# Design review: a helical minibinder against Thiofilum HPPK

The target is 2-amino-4-hydroxy-6-hydroxymethyldihydropteridine diphosphokinase (HPPK) from Thiofilum, an enzyme of folate biosynthesis. The sequence used may be one domain of it.

Target sequence: MSESKTLHQVYLGLGSNIEPEYHLCALLQRLKATFGELTLSAAYRTKAVGFVGDDFINLVVGFKTDWSANELIEHLKQTEQALGRSHQQGYQARTVDADLLLYEGTLIAHKDIERYPFVLYPLVELAPTLVHPIQHCTLSELAERLQLPRTEMQITTLKCEFE

The binder is a 92-residue helical minibinder.

Starting binder sequence: LIPELMKLAEIEVLIVGEALKEFAKENGVELDEKEFEVIFYYRMEKFYDRVEHELAQGAITEEEAVEEFVEEVESIYASFVKSIEKKAKEQQ

In silico complex, binder last:
């Protein structure tokens, strides 16, 4: 008998502050190759107050997969290591982060969602009506309630080639 | 400080795991213990990386890092309570 596949909705928070356009595009290409169709939020650039030149770029990506949480987490760790080691050499260097925010109904990084506007607002773009299992409100309502300052976030464009 | 928190996490994973197993049993479901441990250590590794960086920059104190550790462990517990409640409802 064929088994039905259960697809899990996944949301990842992606970020980089070391050649972020290059590393985020490389990360997105790897995610697309592994998981197929991706849904992307806008990408956001954040500048340090009073300084020029220090930028983070953050976005959220969504996809569905039949992978277990364990398989996904191991893959994310391997991907981060490959991108950090293949482009920049350093024993503590991390060139890109891929953080699991939500796996199906299990909220993985709820404090990051509530703490960081560059996580919260891109996630709201993709899943505004998703119910936060601990706060018992939609993500849109959570954003309205928290009122995290977003004036330092600028929408930016990632030009990524997908093959 | 981070090594001390890592030692505490080894104790907390056992305490929280037992509490979640009991809660799951009370709700007529079983805890996936491997999944719990994987997610617990995933959350803790991300926590250590962030806190180590913030401590080095002076953005938080050691006391604040300890408070955040407690909050992180509590949030993991809360997340699994909700997951167990969802599974229990799906079996009704």
């Amino acid at each position: 008998m064929s088994e039905s596949k259960t697809l899990h909705q996944v949301y990842l928070g992606l970020g980089s502050n070391i050649e972020p356009e290059y590393h985020l595009c490389a990360l997105l290409q790897r995610l697309k190759a592994t998981f197929g169709e991706l849904t992307l939020s806008a990408a956001y650039r954040t500048k340090a107050v009073g300084f020029v030149g220090d930028d983070f770029i953050n976005l959220v990506v969504g996809f569905k997969t039949d992978w277990s949480a364990n398989e996904l987490i191991e893959h994310l760790k391997q991907t981060e290591q490959a991108l950090g080691r293949s482009h920049q050499q350093g024993y503590q260097a991390r060139t890109v982060d891929a953080d699991l925010l939500l796996y199906e109904g299990t909220l993985i990084a709820h404090k990051d969602i509530e703490r960081y506007p560059f996580v919260l607002y891109p996630l709201v773009e993709l899943a505004p009506t998703l119910v936060h299992p601990i706060q018992h409100c939609t993500l849109s309502e959570l954003a309205e309630r928290l009122q995290l300052p977003r004036t330092e976030m600028q929408i930016t464009t990632l030009k990524c080639e997908f093959e | 400080l981070i090594p001390e928190l890592m030692k505490l996490a080894e104790i907390e994973v056992l305490i929280v795991g037992e509490a979640l197993k009991e809660f799951a049993k009370e709700n007529g479901v079983e805890l996936d213990e491997k999944e719990f441990e994987v997610i617990f250590y995933y959350r803790m590794e991300k926590f250590y990386d962030r806190v180590e960086h913030e401590l080095a920059q002076g953005a938080i104190t050691e006391e604040e890092a300890v408070e955040e550790f407690v909050e992180e462990v509590e949030s993991i517990y809360a997340s699994f309570v909700k997951s167990i409640e969802k599974k229990a409802k799906e079996q009704q």

The structures and binding effects described here are all computed estimates, and only experiments could confirm them.

In the starting model, binder helices 2 and 3 made the contacts. On helix 2, V38 and I39 lay against the target's N70, A69 and I108. Y42 reached I73, L100 and I108, and also hydrogen-bonded to the backbone of L100. Further along, K46 paired with the target's D99 and R50 with D112. Helix 3 brought acids to a basic patch, E68 to R115 and E71 to K111, while S75, S79 and K82 met H110, L107 and P133. The site therefore combines a greasy center with charged surroundings.

## E35W

E35 sits on binder helix 2, one turn before I39, and had only a slight contact with the target's A69. The swap replaced a small acid with a large aromatic. Predicted consequence of E35W: weakened binding. The parent sequence stayed as it was. W35 had no reliably modelled position, so perhaps this edge offers no ready pocket for so bulky a side chain.

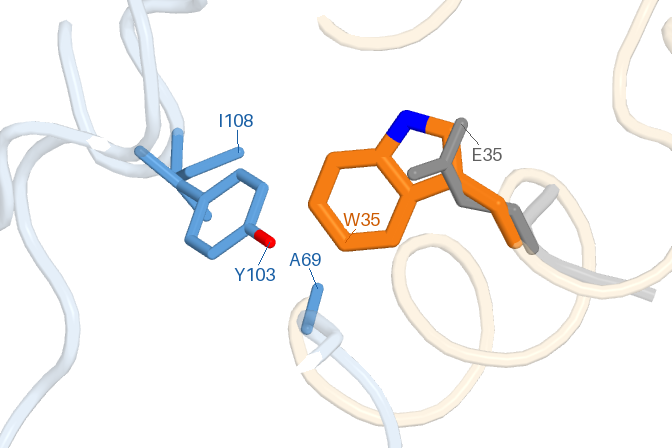
E35W on binder helix 2, with the old side chain in gray, the new one in orange and target residues A69, Y103 and I108 in blue. Only one of the repeated predictions is pictured each time, with dashes for its possible hydrogen bonds; a bond that most other predictions lack is treated as absent in the text.

## E68A

E68, on binder helix 3, formed a salt bridge with the target's R115. Alanine removed the charge and most of the side chain. Note re E68A: it was predicted to leave affinity for the target about as it was, and the swap was not carried forward. A68 made no lasting contact, so the lost salt bridge was probably worth little overall.

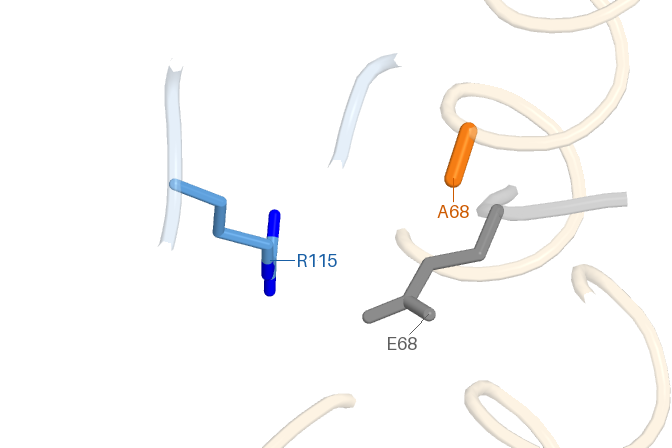
E68A on binder helix 3, shown with target residue R115.

## E72D

E72, one turn after E68, lay only lightly against the target's K111. The swap kept the negative charge but shortened the side chain. E72D / the target: favorable, by prediction, and the mutant became the new parent sequence. D72 now formed a salt bridge with the target's R115, and that added charge pairing likely helped.

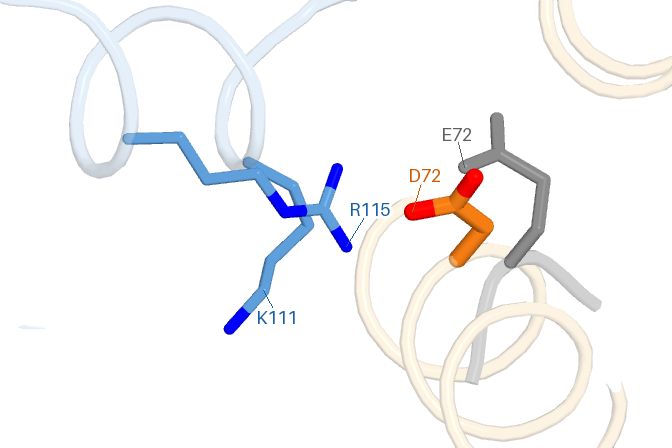
E72D on binder helix 3, shown with target residues K111 and R115.

## E71L

Next to D72, E71 both packed against the target's K111 and formed a salt bridge with it. Leucine kept some bulk but gave up the charge. E71L yielded a binder that, compared to the parent sequence, was predicted to grip the target about as firmly; the parent was retained. L71 kept only a light touch on K111. Neighboring acids may have made up for the missing charge.

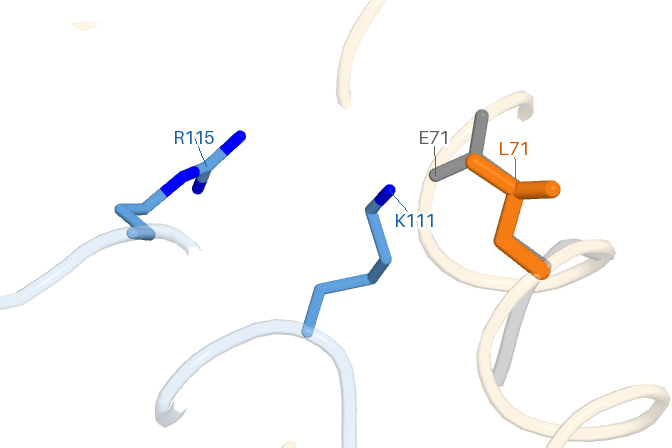
E71L on binder helix 3, shown with target residues K111 and R115.

## Y42F

Y42 is in the middle of binder helix 2. It packed on the target's I73 and L100 and hydrogen-bonded to the backbone of L100. Phenylalanine differs only in lacking the hydroxyl. The binder bearing Y42F was predicted to outperform the parent sequence, and it replaced it. F42 settled on I73 and K77 instead, while V38 gained contact with I73. A purely nonpolar ring may suit this spot better than one carrying a polar group, even at the cost of a hydrogen bond.

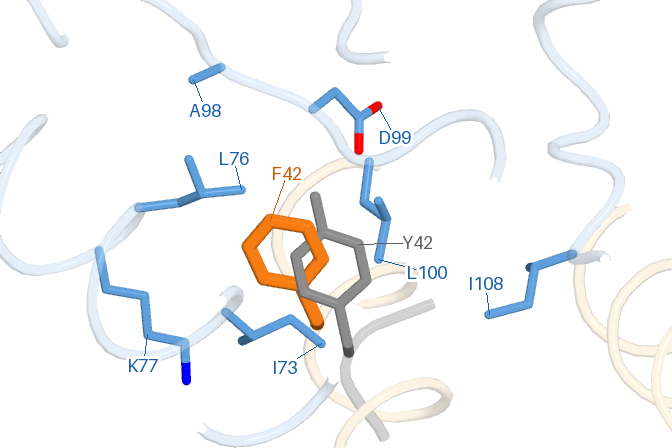
Y42F on binder helix 2, shown with target residues I73, L76, K77, A98, D99, L100 and I108.

## F42M

The same position was changed again, now from the F42 that packed on the target's I73 and K77. Methionine is also nonpolar, but flexible and without a ring. In log form, mut=F42M vs ref=the parent sequence -> far worse, as predicted, so F42 stayed. M42 touched I73 and L100 but not K77, and binder residues S75 and S79 both lost hydrogen bonds to the backbone of A109. The result suggests that the aromatic ring matters here, not just greasiness.

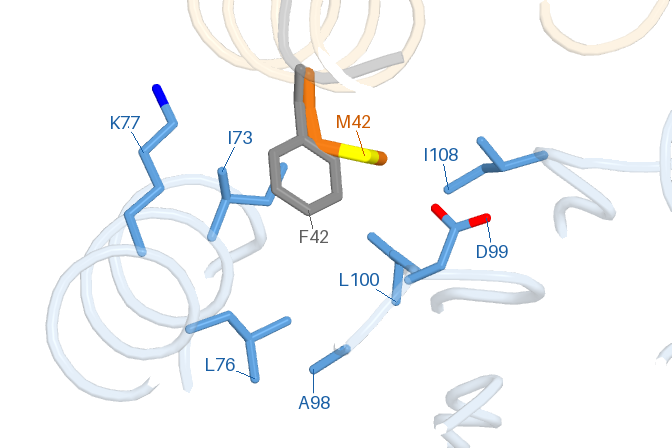
F42M on binder helix 2, shown with target residues I73, L76, K77, A98, D99, L100 and I108.

## F42S

Here the F42 ring, with its contacts to the target's I73 and K77, gave way to a small polar side chain. Predicted consequence of F42S: greatly weakened binding. F42 was kept. S42 had no dependable modelled contact, and serine is likely too small and too polar to replace the ring against I73.

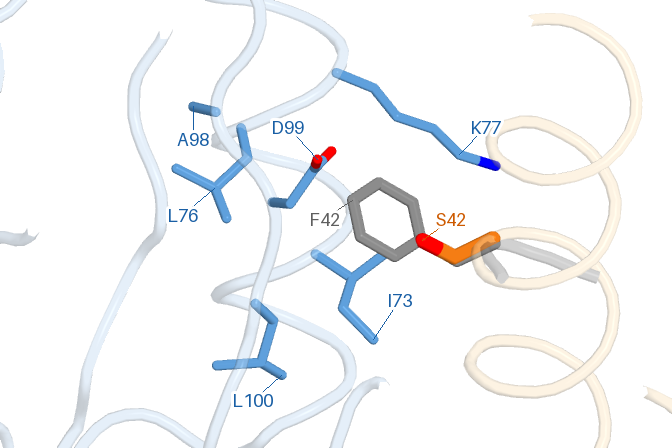
F42S on binder helix 2, shown with target residues I73, L76, K77, A98, D99 and L100.

## E71W

In this parent, E71 packed on the target's K111 and formed its salt bridge with R115. Tryptophan traded the charge for a large aromatic. Note re E71W: it was predicted to weaken affinity for the target, and the parent sequence stood. W71 still packed on K111, but the neighboring D72 lost its salt bridge with R115. Since leucine had been tolerated here, in an earlier parent, the bulk of tryptophan seems a likelier problem than the lost charge alone.

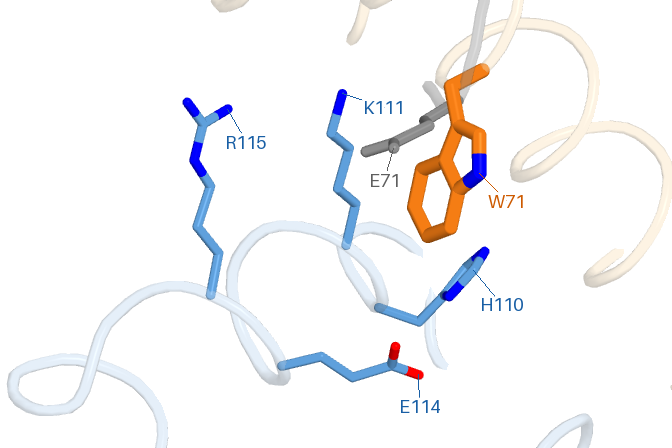
E71W on binder helix 3, shown with target residues H110, K111, E114 and R115.

## K34R

K34 lies near the start of binder helix 2 and only brushed the target's N70. Arginine preserved the positive charge. K34R / the target: essentially no effect, by prediction, and K34 stayed in place. R34 brushed N70 in the same way, as might be expected when one basic side chain replaces another at the margin.

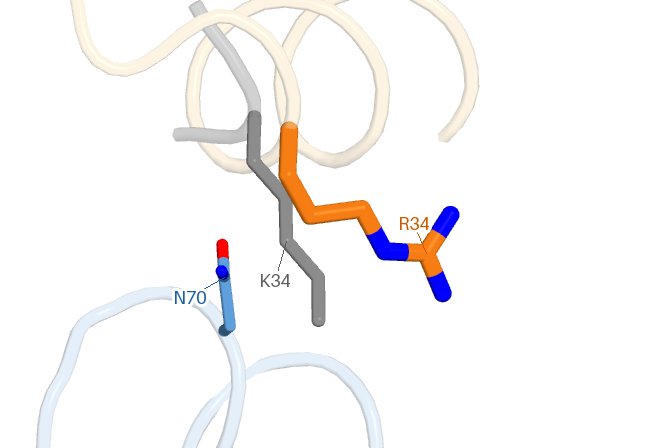
K34R on binder helix 2, shown with target residue N70.

## E45R

E45, on binder helix 2, had a faint contact with the target's K77. The swap reversed its charge. E45R yielded a binder that, compared to the parent sequence, was predicted to grip the target less firmly, and it was dropped. R45 did form a salt bridge with the target's E80, but F42 lost its packing on K77 and K46 its packing on D97. Placing a positive charge near K77 may have cost more than the new pairing returned.

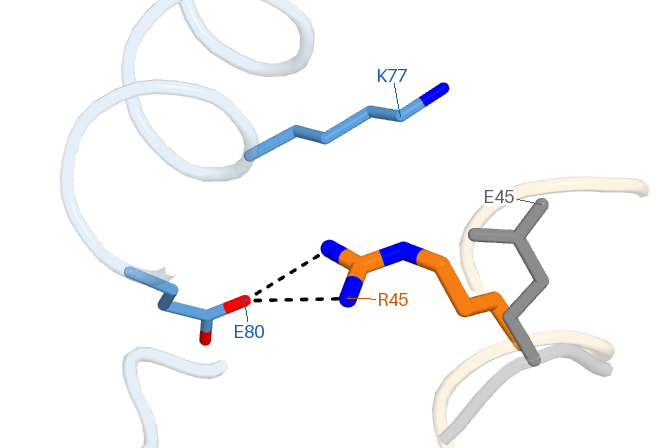
E45R on binder helix 2, shown with target residues K77 and E80.

## A78L

A78, on binder helix 3, packed on the target's I134. Leucine offered a larger nonpolar side chain at the same place. The binder bearing A78L was predicted to outperform the parent sequence and took over as parent. L78 still packed on I134, and F42 gained contact with the target's L76. More nonpolar surface facing I134 is a plausible reason.

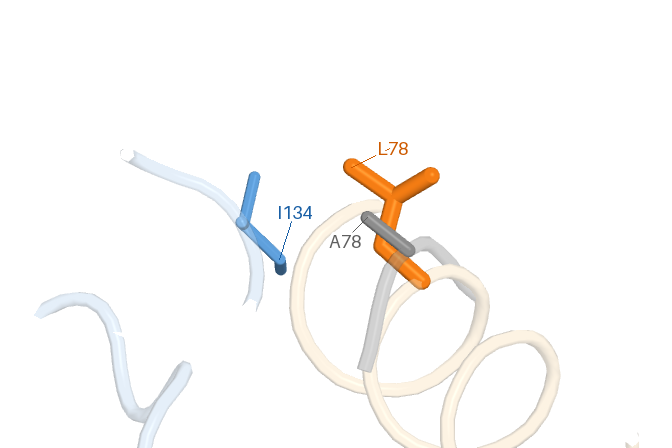
A78L on binder helix 3, shown with target residue I134.

## A19E/R43F/H53R

Three swaps came together. A19, on binder helix 1, had no lasting target contact. R43, beside F42, packed on and hydrogen-bonded to the target's H110. H53, further along helix 2, packed on F51. In log form, mut=A19E/R43F/H53R vs ref=the parent sequence -> better, by prediction, and all three were carried forward. F43 packed on L100, I108 and H110, R53 moved to F56, and E19 still touched nothing. The nonpolar contacts of F43 may have contributed, but this mutant alone cannot divide the credit.

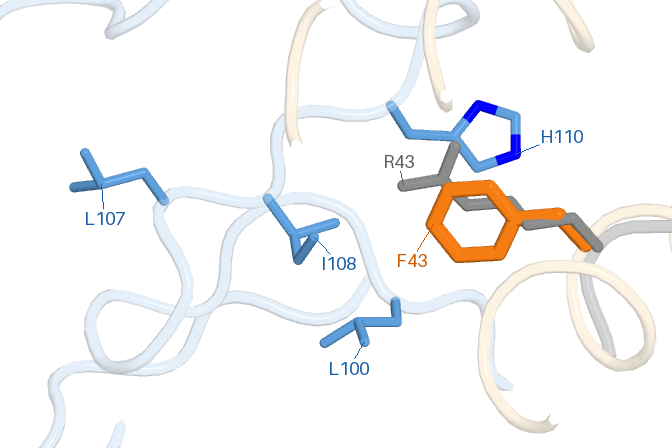
R43F, from the triple mutant, on binder helix 2, shown with target residues L100, L107, I108 and H110.

## S75A

S75, on binder helix 3, now hydrogen-bonded through its side chain to the backbone of the target's A109 and packed on K111. Alanine removed the hydroxyl and changed little else in size. Predicted consequence of S75A: greatly weakened binding. S75 was retained. A75 packed on H110 and K111, and its own backbone bonded to H110, but the side-chain hydrogen bond to A109 was gone. That loss is the likeliest reason. Binder residue E35 also lost its contacts with T106.

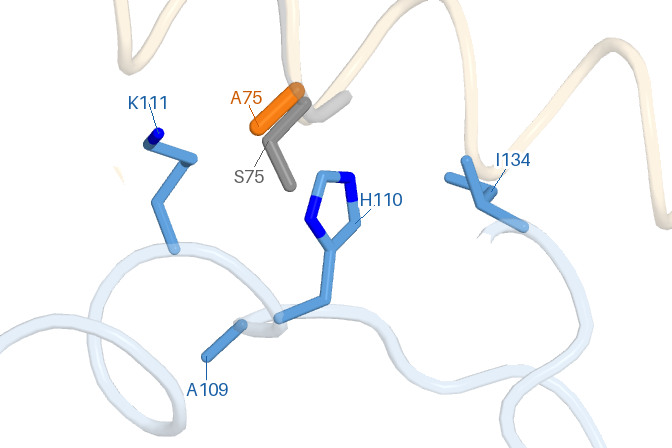
S75A on binder helix 3, shown with target residues A109, H110, K111 and I134.

## F42Y/R53H/A56E

This mutant restored the starting residues at two positions and added a third swap. F42 packed on the target's I73, L76 and K77, R53 packed on F56, and A56 had no lasting contact. Note re F42Y/R53H/A56E: together they were predicted to weaken affinity for the target, so none was kept. Y42 bonded to the backbone of A98 and L100 but lost L76 and K77. H53 returned to F51, and E56 touched nothing. The result agrees with the earlier preference for phenylalanine at 42, though the swaps were not separated.

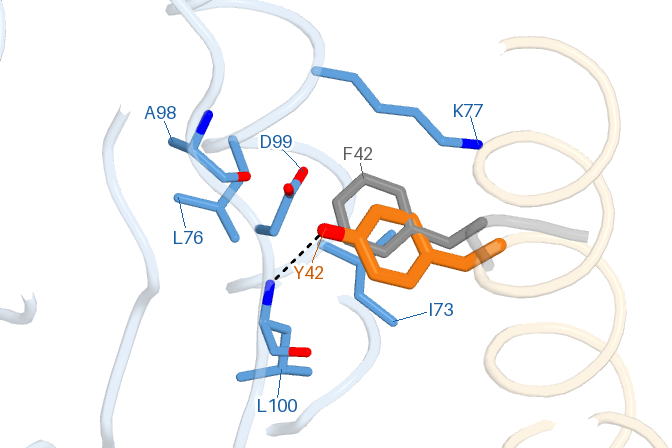
F42Y, from the triple mutant, on binder helix 2, shown with target residues I73, L76, K77, A98, D99 and L100.

## F43R

F43 packed on the target's L100, I108 and H110. This swap restored arginine at that position alone. F43R / the target: unfavorable, by prediction, and F43 remained. R43 kept only H110, and K46 lost its salt bridge with D99. A charged side chain probably suits the nonpolar L100 and I108 less well than an aromatic one.

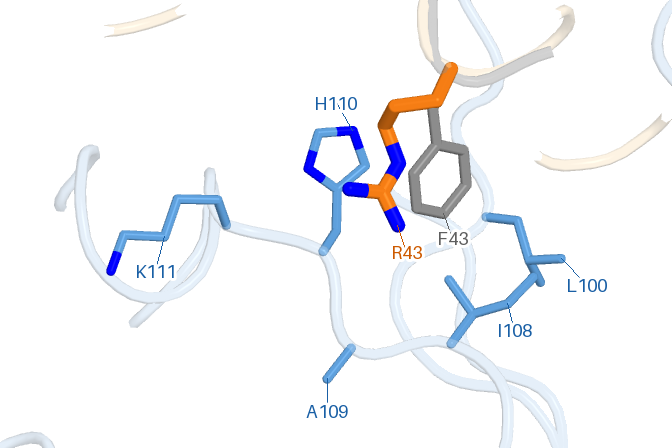
F43R on binder helix 2, shown with target residues L100, I108, A109, H110 and K111.

## The final design

The best design overall was the parent left standing after F43R. It carries A19E, Y42F, R43F, H53R, E72D and A78L, and is predicted to bind far better than the start.

Final binder sequence: LIPELMKLAEIEVLIVGEELKEFAKENGVELDEKEFEVIFYFFMEKFYDRVERELAQGAITEEEAVEEFVEDVESIYLSFVKSIEKKAKEQQ

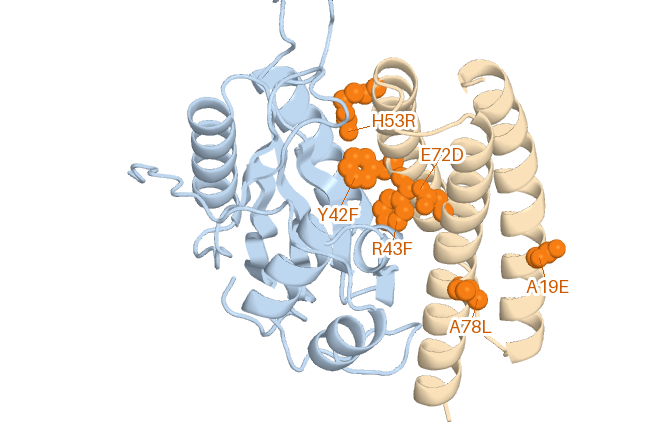
The whole final complex, with the target in pale blue, the binder in pale orange and the side chains that differ from the start as orange spheres.

## What this target wants from a binder

The predictions favor a nonpolar, aromatic center on helix 2. Position 42 calls for phenylalanine against the target's I73, L76 and K77: methionine and serine were far worse, and tyrosine was worse in both comparisons, though one included other swaps. Position 43 also favors phenylalanine, against L100, I108 and H110, since restoring arginine by itself cost predicted affinity.

On helix 3, position 78 favors leucine over alanine against I134, and S75 should keep its hydroxyl for the backbone of A109. Near K111 and R115, acids fit the charge, and aspartate was preferred to glutamate at 72. Not every acid is essential: alanine at 68 and leucine at 71 were about neutral.

The predictions advise against tryptophan at 35 or 71 and a positive charge at 45. Position 34 accepts either lysine or arginine. The value of A19E and H53R remains open, because neither was tested alone.